Student: The target is the Toprim domain of recombination protein RecR from Flavobacterium johnsoniae: QTICVVEDIRDVMAIENTGQYKGIYHVLGGKISPIEGVGPSQLNISSLVEKVKSGKVVEIIFALSSTMEGDTTNFYIYKQIAESEIIISTIARGIS

The starting binder is an antibody Fv: VH: EVQLVQSGAEVKKPGSSVKVSCKASGYTFTSYLMSWVRQAPGQGLEWMGVINPKSGVTNYAQKFQGRVTITADESTSTAYMELSSLRSEDTAVYYCARTLRGSYWVLAYWGQGTLVTVSS VL: NFMLTQPHSVSESPGKTVTISCTRSSGNIGSGYVQWYQQRPGSAPTTVIYEDSKRPSGVPDRFSGSIDSSSNSASLTISGLKTEDEADYYCQSFDIRNNARVFGGGTKLTVL

Modelled complex:
């Protein structure tokens, strides 16, 4: 399985409109943000990690925002799944 | 003992393609990711891409997207890297490198390197 | 989209301590792990530090790694220098967003 990880449902719609991705999505419900008081436990991260550790996932595609919070969220998730034998890829989100 | 043995040096003309092999032994080939890294003479290291040998899924550096193809043959425990449309600046030593515990950020075991010279 | 800058060369006497710096140009050094590789002439690189500060089995504890968020840099420190430590050293980090594995330009360590 390939799972595309996004911040919210609007990102799903944007990627679907490209017609280039045919896999499933995982919607986090936000991003890690110390300023906003949003930590990992307030996001759908543990359920993503459980999916990956089930052994059926061969690829994770990150489609998070190109911000410092997005990068923080990416790295946090990466650390949770790093020992799984999966490929980590990205879809460009917005212009840097 | 983990070993990665690469194919021999090659001399190529501009515009042609090269395919370098990397035969793995001493571990379960399909259990670890394999990356390719190159080093131009007197220069630093440059990551090219990674493959999961079990699934065949790849991830390529943007610089090489469209020119590089990484494959793996489970039956021979061999990974391959093919680089097309060669230019003189592609002259380099090409390394395969096995990752640590499926993390393609850490390159734990390296092949001996394959010199590819692109000259007219 | 970031660069890792290392000094071109460093030198020090046997028994002494050397520190090789690796400064990240943009983004946070702490947003990705830092690895350090040793490459002797004519040889493939070997890993001496991974995930900022961890040593692979067989690497002596006189090799240490650290990061410093205030200077946006990583450091490789080698204490008790030996002549066999003479090599090129590369730092490496990553940028998940741009699918980038970035190596520093390398530092030639000379042990006098």
């Amino acid at each position: 399985q390939t799972i595309c990880v996004v911040e919210d449902i609007r990102d799903v719609m944007a990627i679907e409109n490209t017609g280039q991705y045919k896999g499933i999505y995982h919607v986090l419900g936000g991003k890690i943000s110390p300023i906003e008081g949003v930590g990992p436990s307030q996001l759908n991260i543990s359920s993503l990690v459980e999916k990956v550790k089930s052994g059926k996932v061969v690829e994770i595609i990150f489609a998070l925002s190109s911000t410092m919070e997005g990068d923080t969220t990416n790295f946090y998730i990466y650390k949770q799944i790093a020992e799984s034998e999966i490929i980590i890829s990205t879809i460009a989100r917005g212009i840097s | 003992e983990v070993q990665l043995v690469q194919s021999g040096a090659e001399v190529k003309k501009p515009g042609s393609s090269v395919k370098v092999s990397c035969k793995a032994s001493g571990y379960t080939f399909t259990s670890y990711l394999m990356s390719w890294v190159r080093q131009a003479p007197g220069q630093g290291l440059e990551w090219m891409g990674v493959i999961n040998p079990k699934s065949g899924v790849t991830n390529y550096a943007q610089k090489f997207q469209g020119r590089v193809t990484i494959t793996a043959d489970e039956s021979t425990s061999t990974a391959y890297m093919e680089l097309s449309s060669l230019r003189s600046e592609d002259t380099a030593v090409y390394y395969c490198a096995r990752t640590l515990r499926g993390s393609y950020w850490v390159l734990a075991y390296w092949g001996q390197g394959t010199l590819v010279t692109v000259s007219s | 989209n970031f660069m890792l800058t290392q000094p071109h060369s460093v030198s020090e006497s046997p028994g002494k301590t050397v520190t090789i710096s690796c400064t990240r140009s943009s983004g946070n050094i702490g947003s990705g792990y830092v690895q350090w590789y040793q490459q002797r002439p004519g040889s493939a690189p070997t890993t001496v530090i991974y995930e900022d500060s961890k040593r692979p089995s067989g690497v002596p504890d006189r090799f240490s790694g650290s990061i410093d968020s205030s200077s946006n840099s990583a450091s490789l420190t080698i204490s008790g220098l030996k002549t066999e430590d003479e090599a090129d050293y590369y730092c490496q980090s990553f940028d998940i967003r741009n699918n980038a594995r970035v190596f520093g330009g390398g530092t030639k360590l000379t042990v006098l």

Where do they meet?

Tutor: On the target's helical face from Asp71 to Lys79, the following loop through Glu85, and the strand from Ile87 to Thr90. Binder residues are marked HC for heavy chain or LC for light chain, numbered sequentially along each; unmarked residues are the target's. All structures and outcomes here are computed, with no experiments behind them.

Student: What does aspartate do in place of HC Ser31, which grazes Glu85 from CDR-H1?

Tutor: The mutant ranks level with the starting design, which remains our template, the best so far. Its pose is too uncertain to interpret.

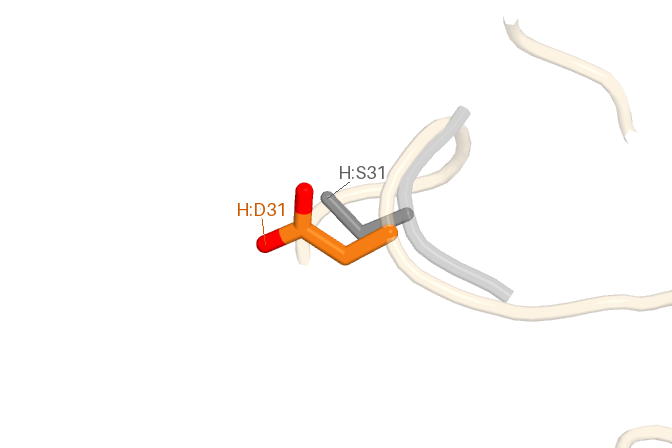
Aspartate replaces HC Ser31, with the old side chain gray, the new orange, and no target residue (blue in other close-ups) near enough to draw. Each close-up shows one of several predicted models, with close polar atoms joined by dashes; the text follows the consensus of the predictions, so the two can differ.

Student: And valine in place of HC Gly102 in CDR-H3, whose backbone hydrogen-bonds to Glu85?

Tutor: That ranks lower, and no reliable pose emerges. The loop may need glycine's small size or backbone freedom.

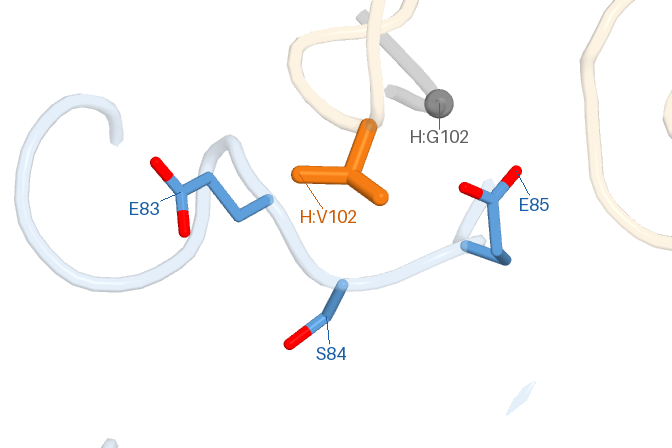
Valine in place of HC Gly102 is overlaid on the template's pose beside Glu83, Ser84 and Glu85.

Student: In CDR-H2, HC Asn52 hydrogen-bonds to the Glu85 backbone and touches Ile87. What about tyrosine in its place?

Tutor: It is predicted to impair binding. The placement is uncertain, but a long aromatic side chain probably cannot reproduce the short amide's bond.

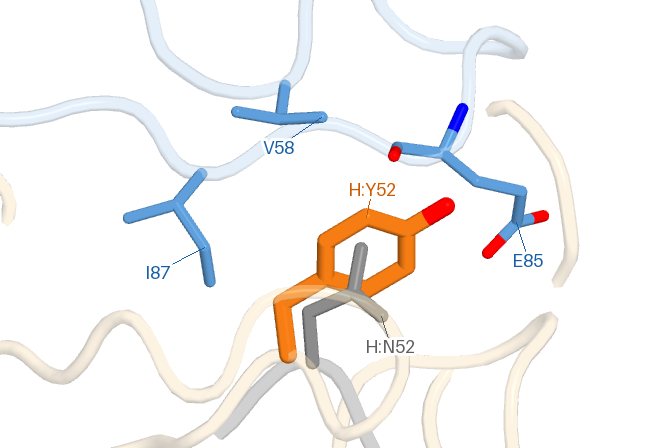
Tyrosine in place of HC Asn52 is overlaid on the template's pose near Val58, Glu85 and Ile87.

Student: HC Tyr104 lies against Ile87 and Ile88, bonding to the latter's backbone. Suppose isoleucine takes its place?

Tutor: The ranking falls, with no dependable structure to inspect. Losing both the broad ring and its hydroxyl is a plausible cause.

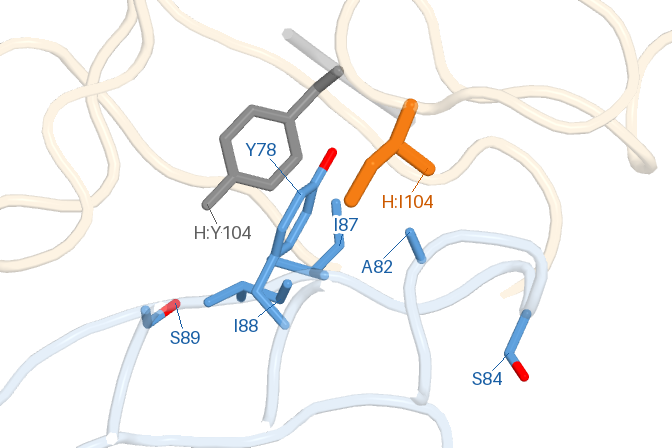
Isoleucine in place of HC Tyr104 is overlaid on the template's pose near Tyr78, Ile87 and Ile88.

Student: What about phenylalanine in place of both HC Gly102, which bonds to Glu85, and LC Tyr33, which contacts Phe75, Tyr78 and Lys79?

Tutor: This mutant ranks lower and cannot be confidently placed. Bulk at HC position 102 would fit the valine result, but neither mutation is tested alone.

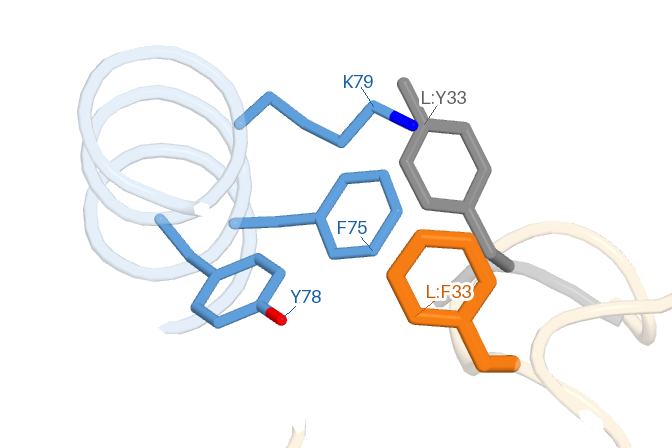
Phenylalanine in place of LC Tyr33 appears with Phe75, Tyr78 and Lys79.

Student: How about phenylalanine in place of HC Ile51, which grazes Ile87, with arginine in place of HC Thr99, which has no steady target contact?

Tutor: The pair ranks far higher and becomes the template. HC Phe51 still only brushes Ile87, while HC Arg99 forms a salt bridge with Glu85 and hydrogen-bonds to the backbone of Ala82, Glu83 and Ser84. HC Tyr32 and HC Leu33 also engage Glu85, and HC Tyr104 reaches Ala82, though some LC packing against the helix disappears. Arginine's positive charge and hydrogen-bond donors seem suited to this acidic loop, but the gain belongs to both mutations together.

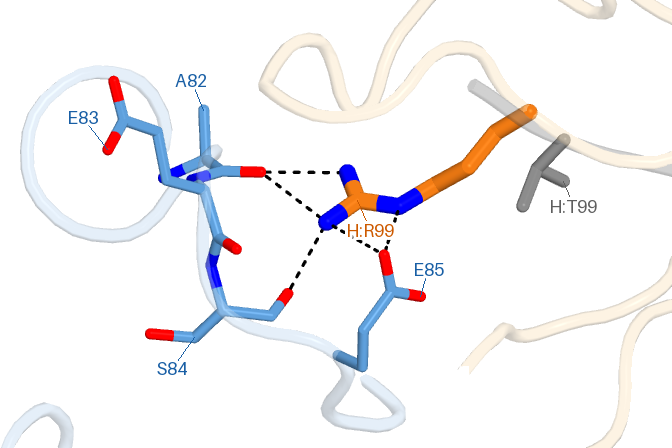
Arginine in place of HC Thr99 appears with Ala82, Glu83, Ser84 and Glu85.

Student: In this template, LC Asn99 of CDR-L3 bonds to Tyr78 and Thr90 and touches Ile88 and Ser89. What if tyrosine replaces it?

Tutor: Predicted binding weakens. The tyrosine additionally reaches Phe62 and bonds to Asn74, but the original hydrogen bonds vanish. HC Arg99 also trades its bonds to Ala82 and Ser84 for a salt bridge with Glu83. The extra bulk may shift a well-fitted polar network.

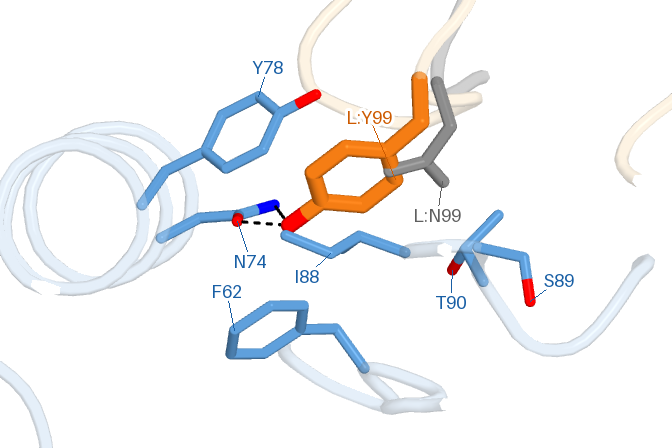
Tyrosine in place of LC Asn99 appears with Phe62, Asn74, Tyr78 and Ile88 through Thr90.

Student: Consider threonine in place of HC Arg99, which holds the acidic loop, plus phenylalanine in place of HC Trp105, which covers Phe75, Tyr78 and Lys79.

Tutor: Together they rank lower. HC Thr99 hydrogen-bonds to Glu85 but lacks the salt bridge and backbone bonds, and the smaller ring misses Lys79. Either loss could matter.

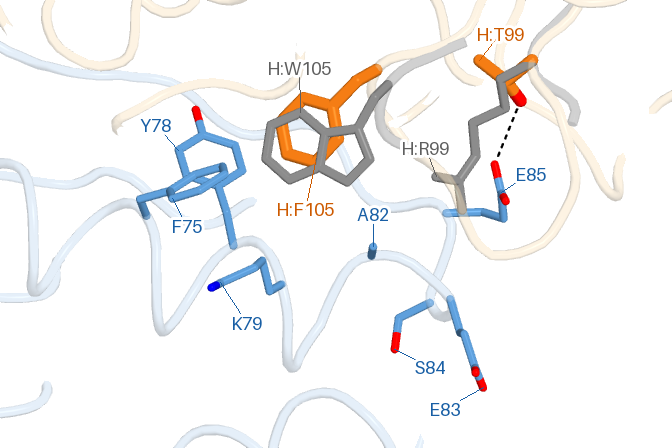
Phenylalanine in place of HC Trp105 and threonine in place of HC Arg99 appear with Phe75, Tyr78, Lys79 and Ala82 through Glu85.

Student: HC Ser103 only skims Ala82. How does phenylalanine fare in its place?

Tutor: It is predicted to impair binding. The ring hardly reaches Ala82 either. Elsewhere, HC Tyr104 gains a bond to the Ile88 backbone and LC Arg97 loses packing against Asp71, which offers no clear explanation.

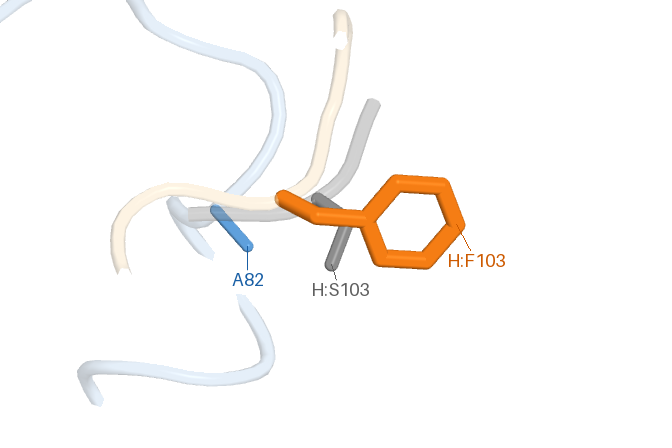
Phenylalanine in place of HC Ser103 is drawn beside Ala82.

Student: And methionine in place of HC Asn59, which bonds to the Ile88 backbone?

Tutor: The ranking is about the same, so the template stays. Methionine gives up that bond and rests against Ser89, with new packing perhaps offsetting the loss.

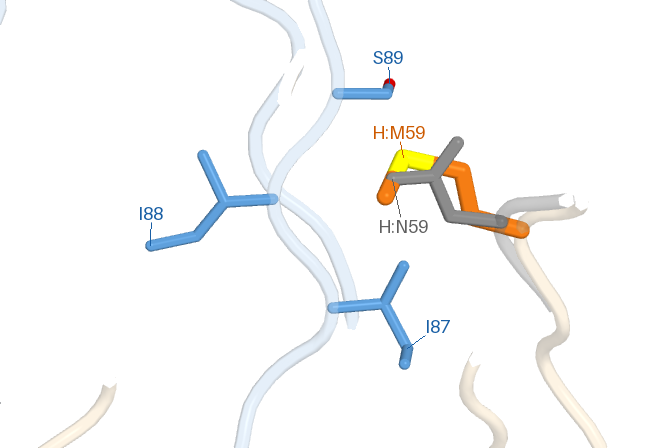
Methionine in place of HC Asn59 appears with Ile87, Ile88 and Ser89.

Student: What of threonine in place of HC Ser55, which touches Val58?

Tutor: It makes no appreciable difference. Threonine keeps that contact, and its extra methyl group apparently adds little.

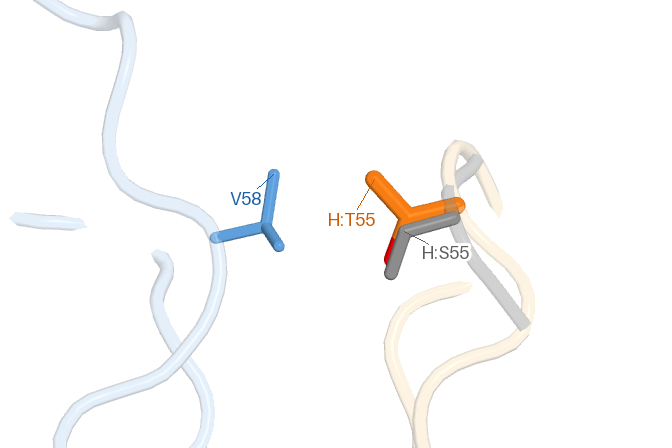
Threonine in place of HC Ser55 is drawn beside Val58.

Student: Back at HC Ser103, on the fringe of Ala82, what does aspartate do in its place?

Tutor: This mutant roughly ties with the template. Aspartate also scarcely meets Ala82. The position seems to tolerate a small polar residue better than a bulky ring.

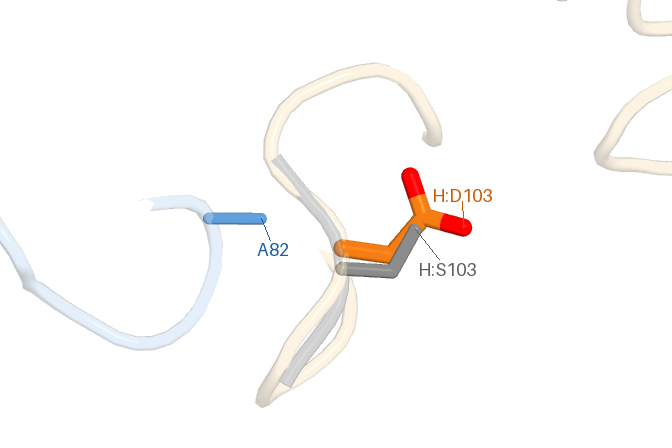
Aspartate in place of HC Ser103 is drawn beside Ala82.

Student: What about isoleucine in place of HC Phe51, just brushing Ile87, and proline in place of HC Arg99, bonded to the acidic loop?

Tutor: That ranks far lower, without a trustworthy pose. Proline cannot supply arginine's charge or hydrogen bonds and may distort CDR-H3, although the other mutation could contribute.

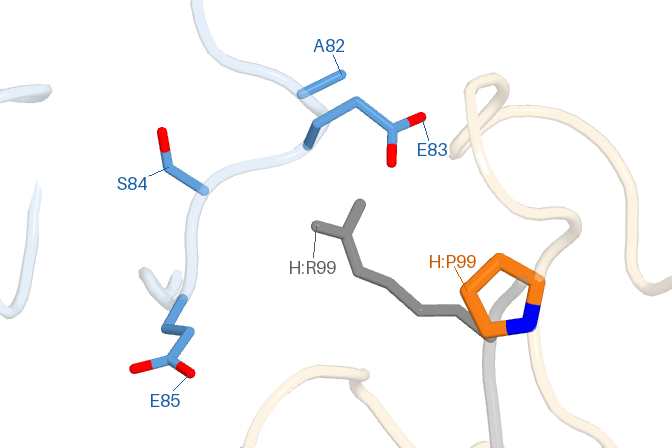
Proline in place of HC Arg99 appears with Ala82 through Glu85.

Student: HC Val57 sits against Glu59 and Ile87. What happens with lysine in its place?

Tutor: Predicted binding is essentially unchanged, and the template stands. Lysine keeps Ile87, touches Val58 and forms a salt bridge with Glu59. The cost of desolvating and ordering a flexible side chain may cancel that attraction.

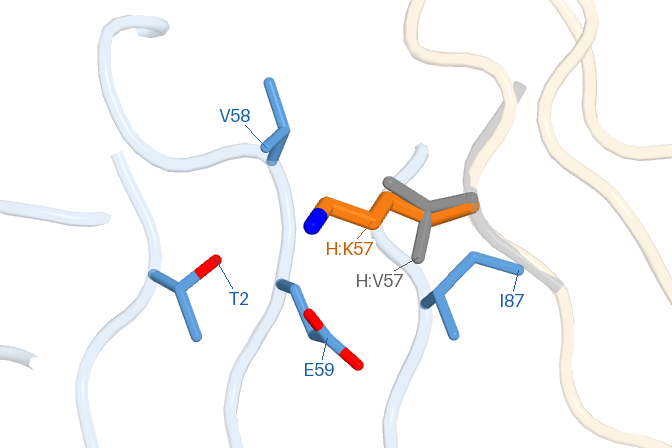
Lysine in place of HC Val57 appears with Val58, Glu59 and Ile87.

Student: And valine in place of LC Ile96, which contacts Asn74, Phe75 and Tyr78?

Tutor: It ranks higher and is carried forward. Valine keeps those contacts, adds Asp71, and bonds to Asn74 through its backbone, although HC Arg99 loses its bond to Glu83. A shorter side chain may let CDR-L3 settle closer to the helix.

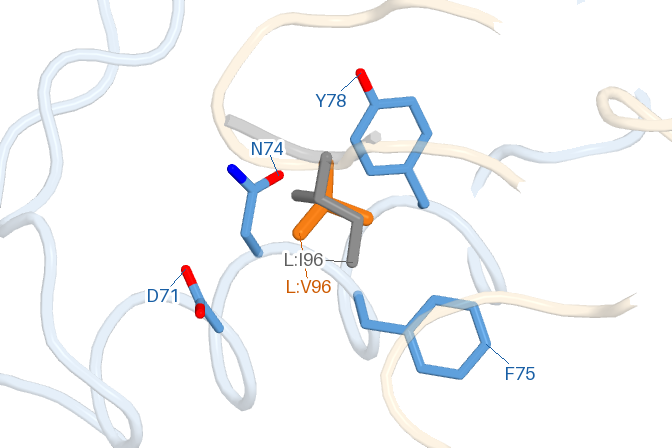
Valine in place of LC Ile96 appears with Asp71, Asn74, Phe75 and Tyr78.

Student: In CDR-L1, LC Ser31 makes only glancing contact with Phe75. What about threonine in its place?

Tutor: It is predicted to improve binding and joins the template. Threonine rests against Asp71, so its added methyl group may help fill space beside the helix.

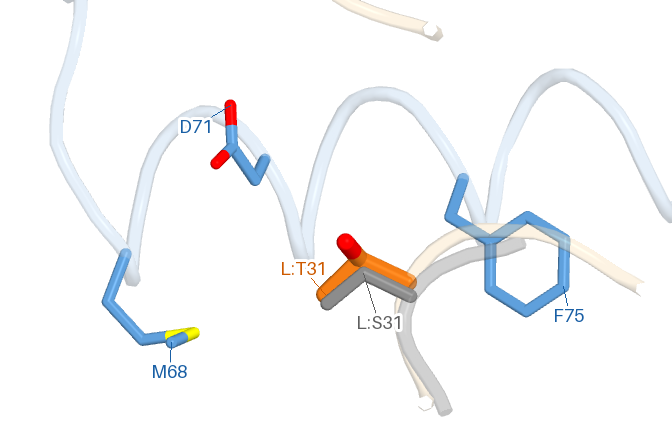
Threonine in place of LC Ser31 appears with Met68, Asp71 and Phe75.

Student: Which design is best overall?

Tutor: This latest one, carrying HC Phe51, HC Arg99, LC Thr31 and LC Val96. It ranks far above the start, and its predicted interface is moderately confident. Its sequence is: VH: EVQLVQSGAEVKKPGSSVKVSCKASGYTFTSYLMSWVRQAPGQGLEWMGVFNPKSGVTNYAQKFQGRVTITADESTSTAYMELSSLRSEDTAVYYCARRLRGSYWVLAYWGQGTLVTVSS VL: NFMLTQPHSVSESPGKTVTISCTRSSGNIGTGYVQWYQQRPGSAPTTVIYEDSKRPSGVPDRFSGSIDSSSNSASLTISGLKTEDEADYYCQSFDVRNNARVFGGGTKLTVL

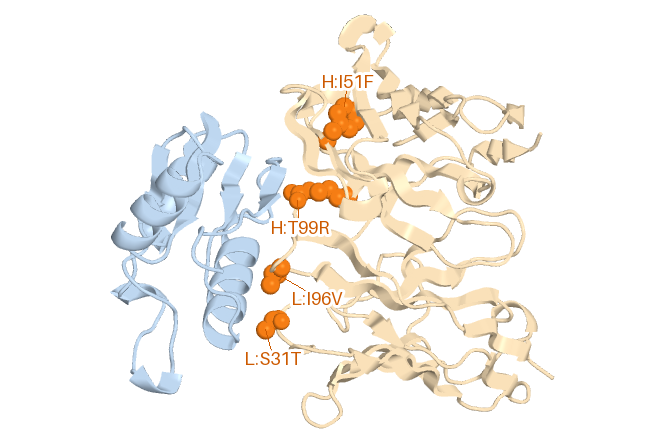
The whole final complex shows the target in pale blue, the binder in pale orange, and side chains differing from the start as orange spheres.

Student: So what does this target want from a binder?

Tutor: At the acidic loop, the predictions favor HC Arg99, tested alongside HC Phe51, reaching both Glu85 and the backbone. Along the helix, the best design keeps aromatic HC Tyr104, HC Trp105 and LC Tyr33, though only the first is tested alone, with compact LC Val96 and LC Thr31 near Asp71. Around the strand, short amides are preferred at HC Asn52 and LC Asn99. HC Leu33 and HC Val50 against Ile87, and LC Arg97 paired with Asp71, also carry the modelled interface but are never varied.

The predictions disfavor tyrosine at either of those asparagines, bulk at HC Gly102 or HC Ser103, and the combinations that remove HC Arg99. The mutations tried at HC positions 31, 55, 57 and 59 change little, even when one adds a salt bridge.